Designing a minibinder against ribosomal RNA methyltransferase H

The target is ribosomal RNA large subunit methyltransferase H from Marinobacter nauticus. Its binding site combines a largely hydrophobic helical surface with an adjoining loop and has charged residues at its edges.

Target sequence: MRLRLICVGQKMPDWVSAGYNDYARRMPPELPLELTEIPMAHRGKNPDISRLMQRESDAILSAAGTRDRVVALEVGGRPWSTEKLASQLENWQQDGRDVAFLVGGPDGLADACRQRADQQWSLSPLTLPHPLVRILLAEQLYRAWTITRNHPYHRA

Starting binder, 68 residues: NKEPYLNPGLSKAERKREYAEIYRRLARIFSGSPKLLREFTRYFIRFVLFVFGDDDDIEDLIRQFMSV

The two are predicted to dock like this:
């Protein structure tokens, strides 16, 4: 079963990529975490935000598998504790579908992504800058997996 | 554009405490690399300065980051 992280934003600073990769590479061979970066639509002078968000969302949905379980990252989604995320991870493994996590750009996800989503997950009651979301998500997924395995990392 | 970072359900003090907790969680991710921790901390300080601007007690929030 693959975990697919589909994020708006390319060419991140080195510390962002290093933070993400450090945790992504720790994922077990039965739960590989794979990153797909979507180009951020250019916000020129007087941008049509809805059109740009829709373009980003169309690319996101094209990168997700048609049979994937889709989890949208939304401030308004469900706030899961790490223990709840570990339970979700076990349920996803029993379901057997690949899981696609959708992370929007600066203006968030368009409605088509929310309509496609099987679940909506909130990492924080506060909006985070989008480069940090991929790092936190990778760490949270690894921590949840270590809980299912009783690995000492989760106790740190 | 600060509007996505405003939460009318939380006071300013509550938002600062939440960002301090977020900083602590994320700083652990970089705890094995002093270089990456410094780069992350610099980024996060710039971010909270953007969100809170010229708030008189922003220095106290930044000081909390330096004590982690």
């Amino acid at each position: 079963m693959r975990l697919r992280l589909i994020c708006v934003g390319q060419k991140m600073p080195d510390w962002v990529s290093a933070g993400y990769n450090d945790y992504a590479r720790r994922m077990p061979p039965e739960l590989p975490l794979e990153l797909t970066e979507i180009p951020m639509a250019h916000r020129g002078k007087n941008p049509d935000i809805s059109r740009l968000m829709q373009r980003e969302s169309d690319a996101i949905l094209s990168a997700a598998g048609t049979r994937d379980r889709v989890v949208a990252l939304e401030v308004g989604g469900r706030p899961w504790s790490t223990e709840k995320l570990a339970s979700q991870l076990e349920n996803w493994q029993q379901d057997g579908r690949d899981v696609a996590f959708l992370v929007g750009g600066p203006d968030g996800l368009a409605d088509a992504c929310r309509q496609r989503a099987d679940q909506q997950w909130s990492l924080s009651p506060l909006t985070l800058p989008h480069p940090l979301v991929r790092i936190l998500l990778a760490e949270q997924l690894y921590r949840a997996w270590t809980i299912t395995r009783n690995h000492p990392y989760h106790r740190a | 554009n600060k509007e996505p970072y405003l939460n009318p359900g939380l006071s300013k003090a509550e938002r600062k405490r939440e960002y301090a907790e977020i900083y602590r969680r994320l700083a652990r991710i970089f705890s094995g690399s002093p270089k990456l921790l410094r780069e992350f901390t610099r980024y996060f300080i710039r971010f909270v300065l953007f969100v809170f601007g010229d708030d008189d007690d922003i220095e106290d929030l930044i000081r909390q980051f330096m004590s982690v």

All structures and binding outcomes described here are predicted by computation, and none is measured experimentally.

At the start, the binder's N-terminal loop and the beginning of its first helix follow the target loop around Pro125 to Leu128. Further along that helix, Leu26, Ile29 and Phe30 meet the target's helices, while the second helix covers target Trp15, Pro129 and Leu132. Each candidate is made from, and compared with, the best design so far, called the incumbent.

The first candidate combines Tyr5Lys and Ile29Phe and is inferior by the score. Phe29 keeps isoleucine's contacts with target Tyr23, Ile135 and Glu139, but Lys5 gives up tyrosine's packing against target Thr127. Binder Pro4 and Asn7 also lose their hydrogen bonds to the target. A loosened N-terminal loop may outweigh a new salt bridge from binder Arg25 to target Glu139, though either mutation could be responsible.

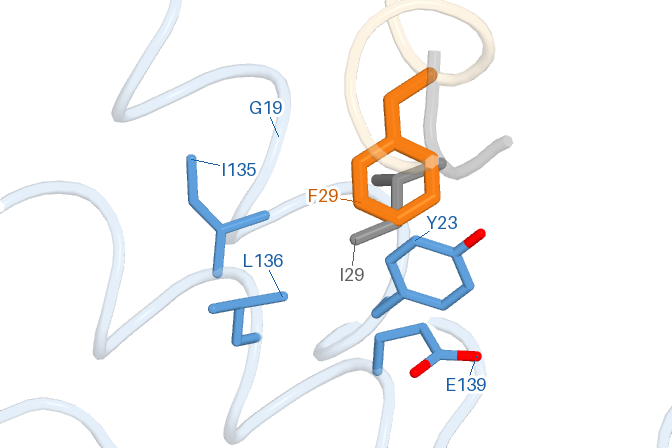
Ile29Phe near target Tyr23, Ile135 and Glu139, with the old side chain gray, the new one orange and target residues blue. The close-ups each come from a single predicted structure, whose polar contacts are dashed; the text counts only contacts that most of the models share.

Leu26Asp, Phe44Ile and Phe47Leu together are far inferior by the score, and no reliable binding arrangement emerges. In the incumbent, Leu26 rests against target Leu132 and Leu136, Phe44 against Leu132, and Phe47 against Pro129. Burying a carboxylate among leucines is probably costly, and shrinking both aromatic residues may add to the damage.

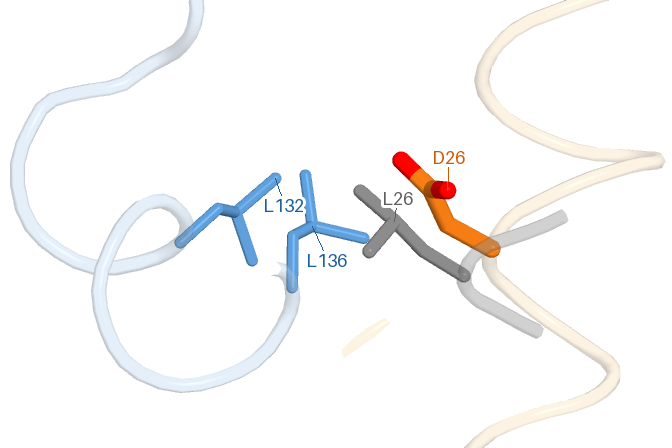
Leu26Asp beside target Leu132 and Leu136.

Leu10Pro, in the binder's N-terminal loop, is about level with the incumbent and is not kept. Leucine only grazes target Leu126, and proline makes no lasting contact. The loop loses hydrogen bonds while binder Ile29 and Leu36 gain packing, so the changes may offset each other.

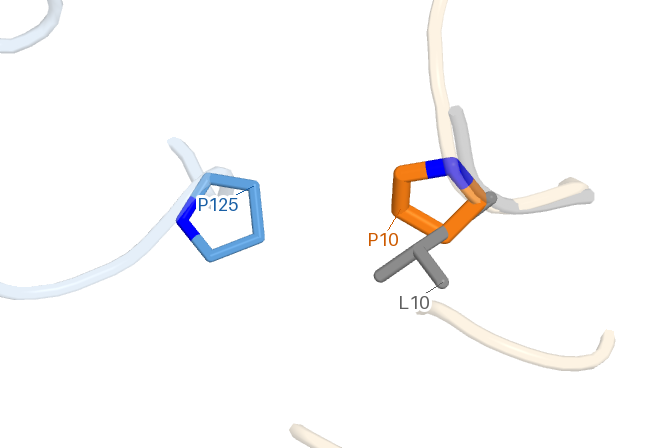
Leu10Pro near target Pro125, with the old binder laid onto the new pose.

The score is also essentially unchanged by Asn7Gln, Tyr19Phe and Glu39Asp, so the starting design stays. Gln7 touches target Pro125 without asparagine's hydrogen bond to its backbone. Phe19 still lies against target Leu126 but lacks the hydroxyl that bonded to the Thr127 backbone, and Asp39 stays on target Trp15. Neither hydrogen bond appears essential.

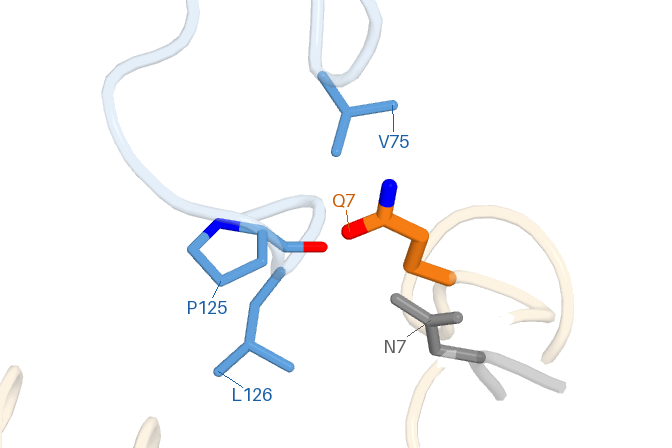
Asn7Gln with target Val75, Pro125 and Leu126.

Glu39Arg, on the second helix, is superior by the score and becomes the incumbent. Both side chains lie against target Trp15. Arginine may suit the spot because its positive charge complements an aromatic ring and the neighboring target Asp14, although no salt bridge appears at this stage. Elsewhere, binder Glu18 gains contact with target Pro125, and binder Tyr19 loses its hydrogen bond.

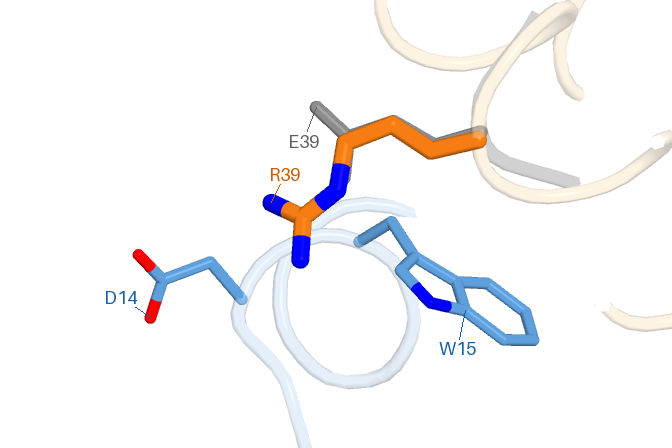
Glu39Arg beside target Asp14 and Trp15.

A candidate carrying Asn7Phe, Arg15Val and Tyr43Val is inferior by a wide margin and cannot be placed on the target with confidence. In the incumbent, Asn7 bonds to the backbone of target Thr127, Arg15 brushes Leu126, and Tyr43 spans Trp15, Pro129 and Leu132. Valine is probably too short to replace that tyrosine, but its effect is not isolated.

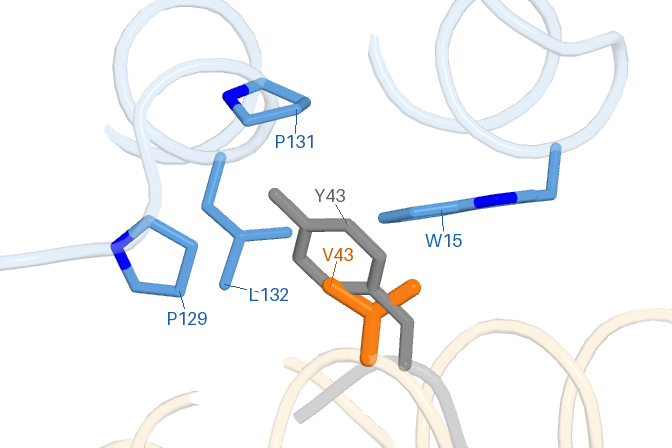
Tyr43Val among target Trp15, Pro129 and Leu132.

Arg39Phe, Phe40Asp and Tyr43Leu likewise prove far inferior, leaving the binder's position uncertain. All three original side chains contact target Trp15 from the second helix. The mutations remove a positive charge, replace two rings and put an acid beside the tryptophan, which plausibly dismantles the packing around it.

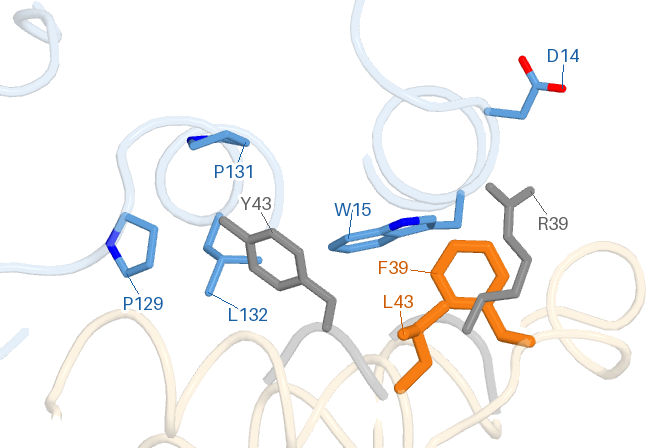
Tyr43Leu and Arg39Phe near target Asp14, Trp15, Pro129 and Leu132, with the variant laid onto the earlier design's pose.

With Ile29Lys and Phe40Tyr, the design is far inferior by the score and sits differently on the target. Lys29 leaves isoleucine's place among target Tyr23, Ile135 and Glu139 and only skims Trp80 and Leu123. Binder residue 40 moves from target Trp15 to Leu136 and Glu139, forming a hydrogen bond with the latter. The original hydrophobic sites may accommodate the added polarity poorly.

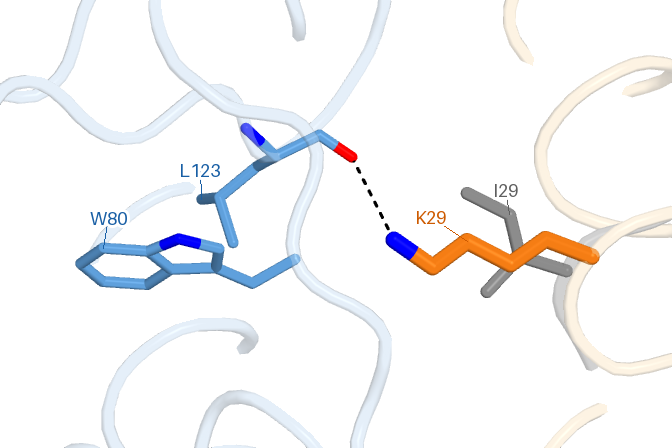
Ile29Lys near target Trp80 and Leu123, with the old binder laid onto the new pose.

Arg15Met, early in the first helix, roughly ties with the incumbent and is not adopted. Methionine settles against target Leu126, which arginine scarcely reaches, and binder Tyr19 regains its hydrogen bond to target Thr127. These added contacts bring no clear predicted benefit.

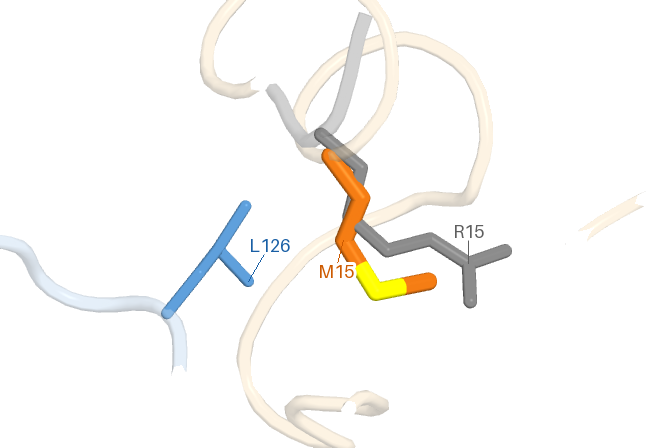
Arg15Met beside target Leu126.

Pairing Ile29Trp with Phe40Leu gives a greatly inferior candidate, again with a different binding arrangement. Trp29 lies against target Pro79 and Pro125 and bonds to the Leu123 backbone, while residue 40 trades target Trp15 for Leu136. Both replacements are hydrophobic, which suggests that size and shape also matter at one or both positions.

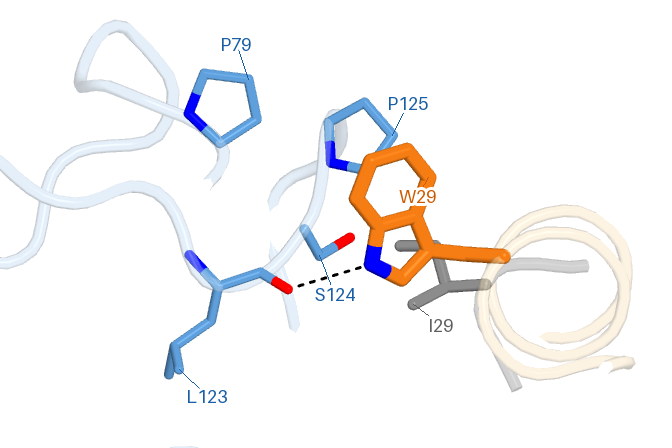
Ile29Trp near target Pro79, Leu123 and Pro125, with the old binder laid onto the new pose.

Pro4Arg with Ile22Val is superior by the score, and both mutations are carried forward. Arg4 keeps proline's backbone hydrogen bond to target Thr127. It also reaches another target loop, lying along Pro106 and Asp107 and bonding to their backbones. Val22 preserves isoleucine's contact with target Leu128. Arginine's reach and hydrogen bond donors offer the likelier explanation, although the mutations are not tested separately.

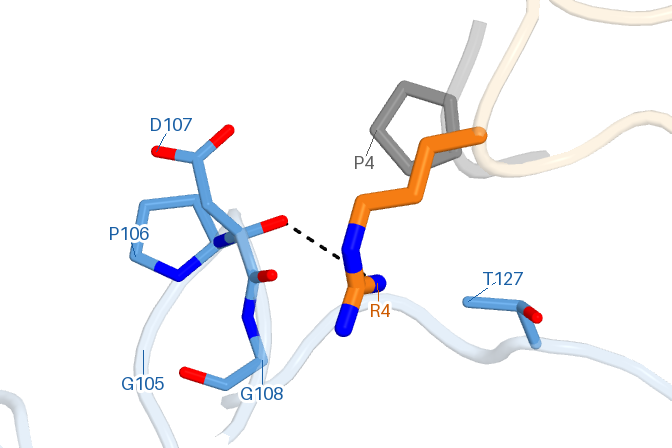
Pro4Arg with target Pro106, Asp107 and Thr127.

Leu36Tyr, Thr41Ile and Phe47His, all on the second helix, yield a superior candidate that takes over as incumbent. Where Leu36 touches only target Trp15, tyrosine also covers Asp14 and Ala18. His47 keeps a ring against target Pro129, and residue 41 has no stable target contact in either form. Binder Phe30 additionally reaches target Ile135. Broader coverage of the target's helices may explain the gain, but the credit belongs to the set.

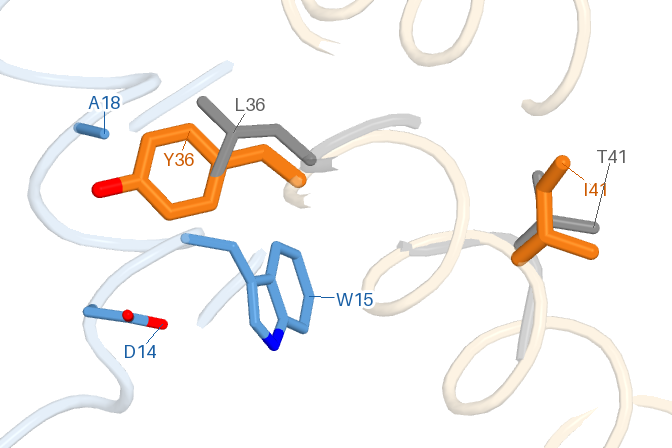
Leu36Tyr and Thr41Ile, shown with target Asp14, Trp15 and Ala18.

Tyr36Val, Phe40Leu and Tyr43Leu leave the design far inferior by the score. All three smaller side chains still touch target Trp15, but residue 36 loses target Asp14 and Ala18, and residue 43 loses Pro129. A salt bridge that the incumbent now makes between its Arg39 and target Asp14 also disappears. Aliphatic groups seem unable to cover this surface as the rings do.

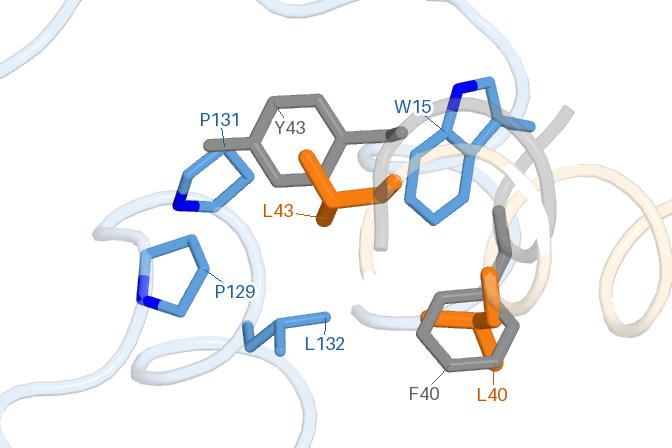
Tyr43Leu and Phe40Leu near target Trp15, Pro129 and Leu132.

The combination of Arg28Gln and Tyr36Ala is also much inferior. Gln28, on the first helix, loses arginine's hydrogen bond to the backbone of target Ala156, though it removes a positive charge from beside target Arg143. Ala36 hardly reaches target Trp15, and the salt bridge from binder Arg39 is lost again. This fits a role for Tyr36 in supporting that edge of the interface, without excluding a contribution from Arg28.

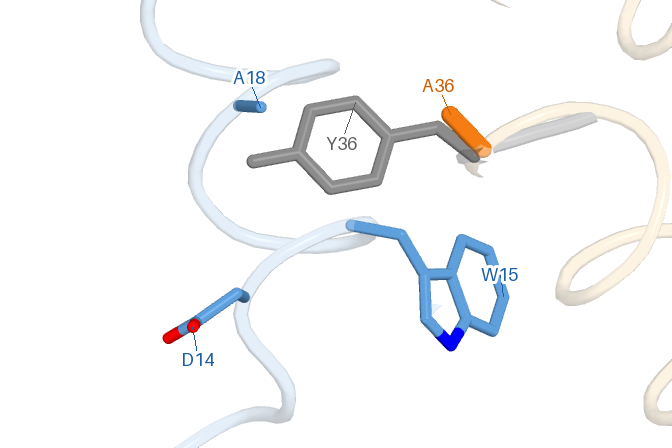
Tyr36Ala beside target Asp14, Trp15 and Ala18.

Arg25Thr makes no appreciable difference to the score, and the incumbent stands. Either side chain lies against target Leu136, so this first-helix contact apparently needs no charge. Binder Arg28 gains a salt bridge to target Glu139 and a hydrogen bond to Tyr153, with no net advantage.

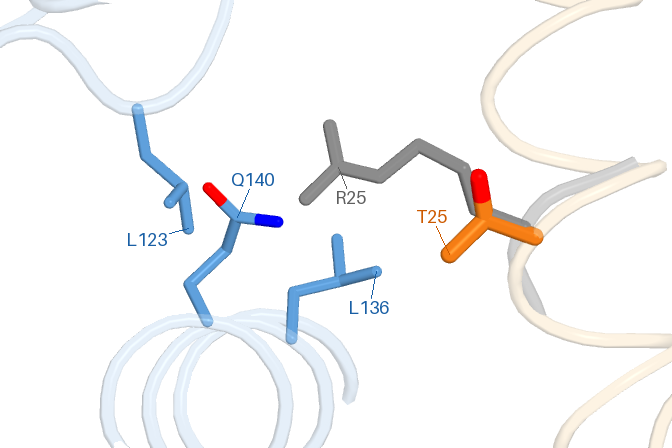
Arg25Thr with target Leu123, Leu136 and Gln140.

Arg15Met, Tyr23Phe and Glu59Gln are jointly superior by the score and are all retained. Met15 again turns a glancing contact with target Leu126 into packing. Binder residues 23 and 59, on the first and third helices, have no persistent target contact before or after. Since Arg15Met alone is neutral in an earlier incumbent, the contacts do not explain the gain.

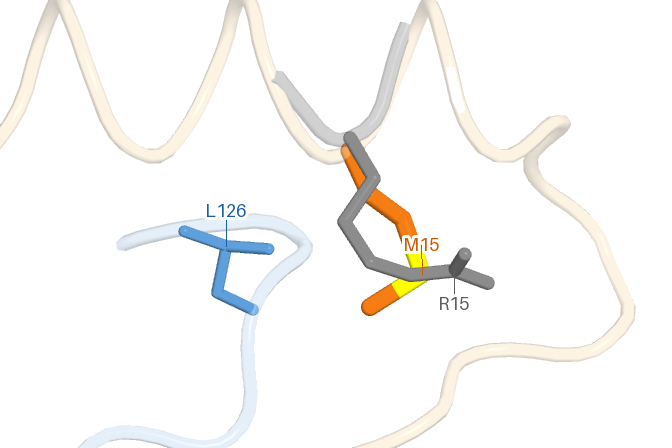
Arg15Met next to target Leu126.

A candidate with Arg4Ile, Arg25Met and Ile29Trp is far inferior by the score. Ile4 keeps the backbone hydrogen bond to target Thr127 but loses Asp107, and Met25 has only slight contact with target Leu136. Trp29 leaves target Ile135 and Glu139 for Ala18, Gly19 and Asp22 while still touching Tyr23, and binder Phe30 loses Ile135 as well. Tryptophan may be too bulky for isoleucine's place, though all three mutations could contribute.

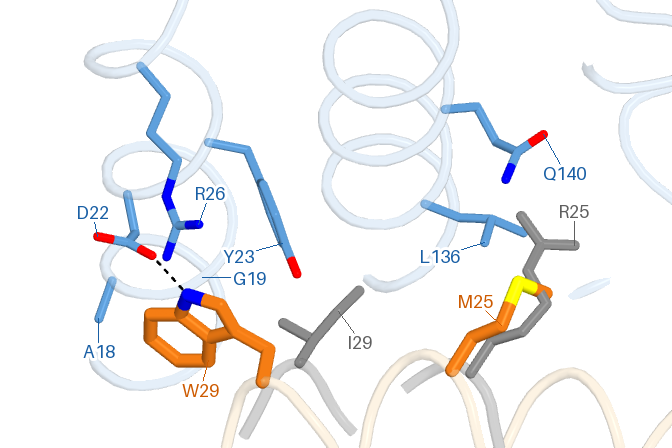
Ile29Trp and Arg25Met near target Ala18, Asp22, Tyr23 and Leu136.

The best design overall carries Pro4Arg, Arg15Met, Ile22Val, Tyr23Phe, Leu36Tyr, Glu39Arg, Thr41Ile, Phe47His and Glu59Gln. It is far superior to the starting design by the score, and its interface is predicted with confidence.

Final sequence: NKERYLNPGLSKAEMKREYAEVFRRLARIFSGSPKYLRRFIRYFIRHVLFVFGDDDDIQDLIRQFMSV

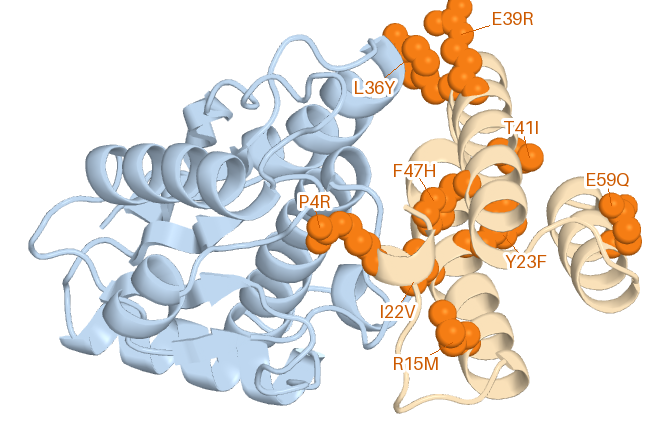
The final complex, with the target pale blue, the binder pale orange and side chains that differ from the start as orange spheres.

The predictions favor a binder that covers target Trp15 and the nearby Pro129 and Leu132 with aromatic side chains, here Phe30, Tyr36, Phe40, Tyr43, Phe44 and His47. They prefer arginine to an acid at binder position 39, beside target Asp14 and Trp15, and this is the only gain traced to a single mutation. On the first helix, they favor medium-sized aliphatic residues, Leu26 and Ile29, against the target surface formed by Leu132, Ile135 and Leu136. Arginine at binder position 4 appears useful for reaching target Asp107, while positions 10, 15 and 25 tolerate the single substitutions tried.

The predictions argue against charge at binder positions 26, 29 and 40, large rings at 29, and small or aliphatic replacements for the rings at 36, 40 and 43, although each warning rests on combined mutations. Added hydrogen bonds and salt bridges do not reliably improve predicted binding, so preserving the fit of the hydrophobic center comes first.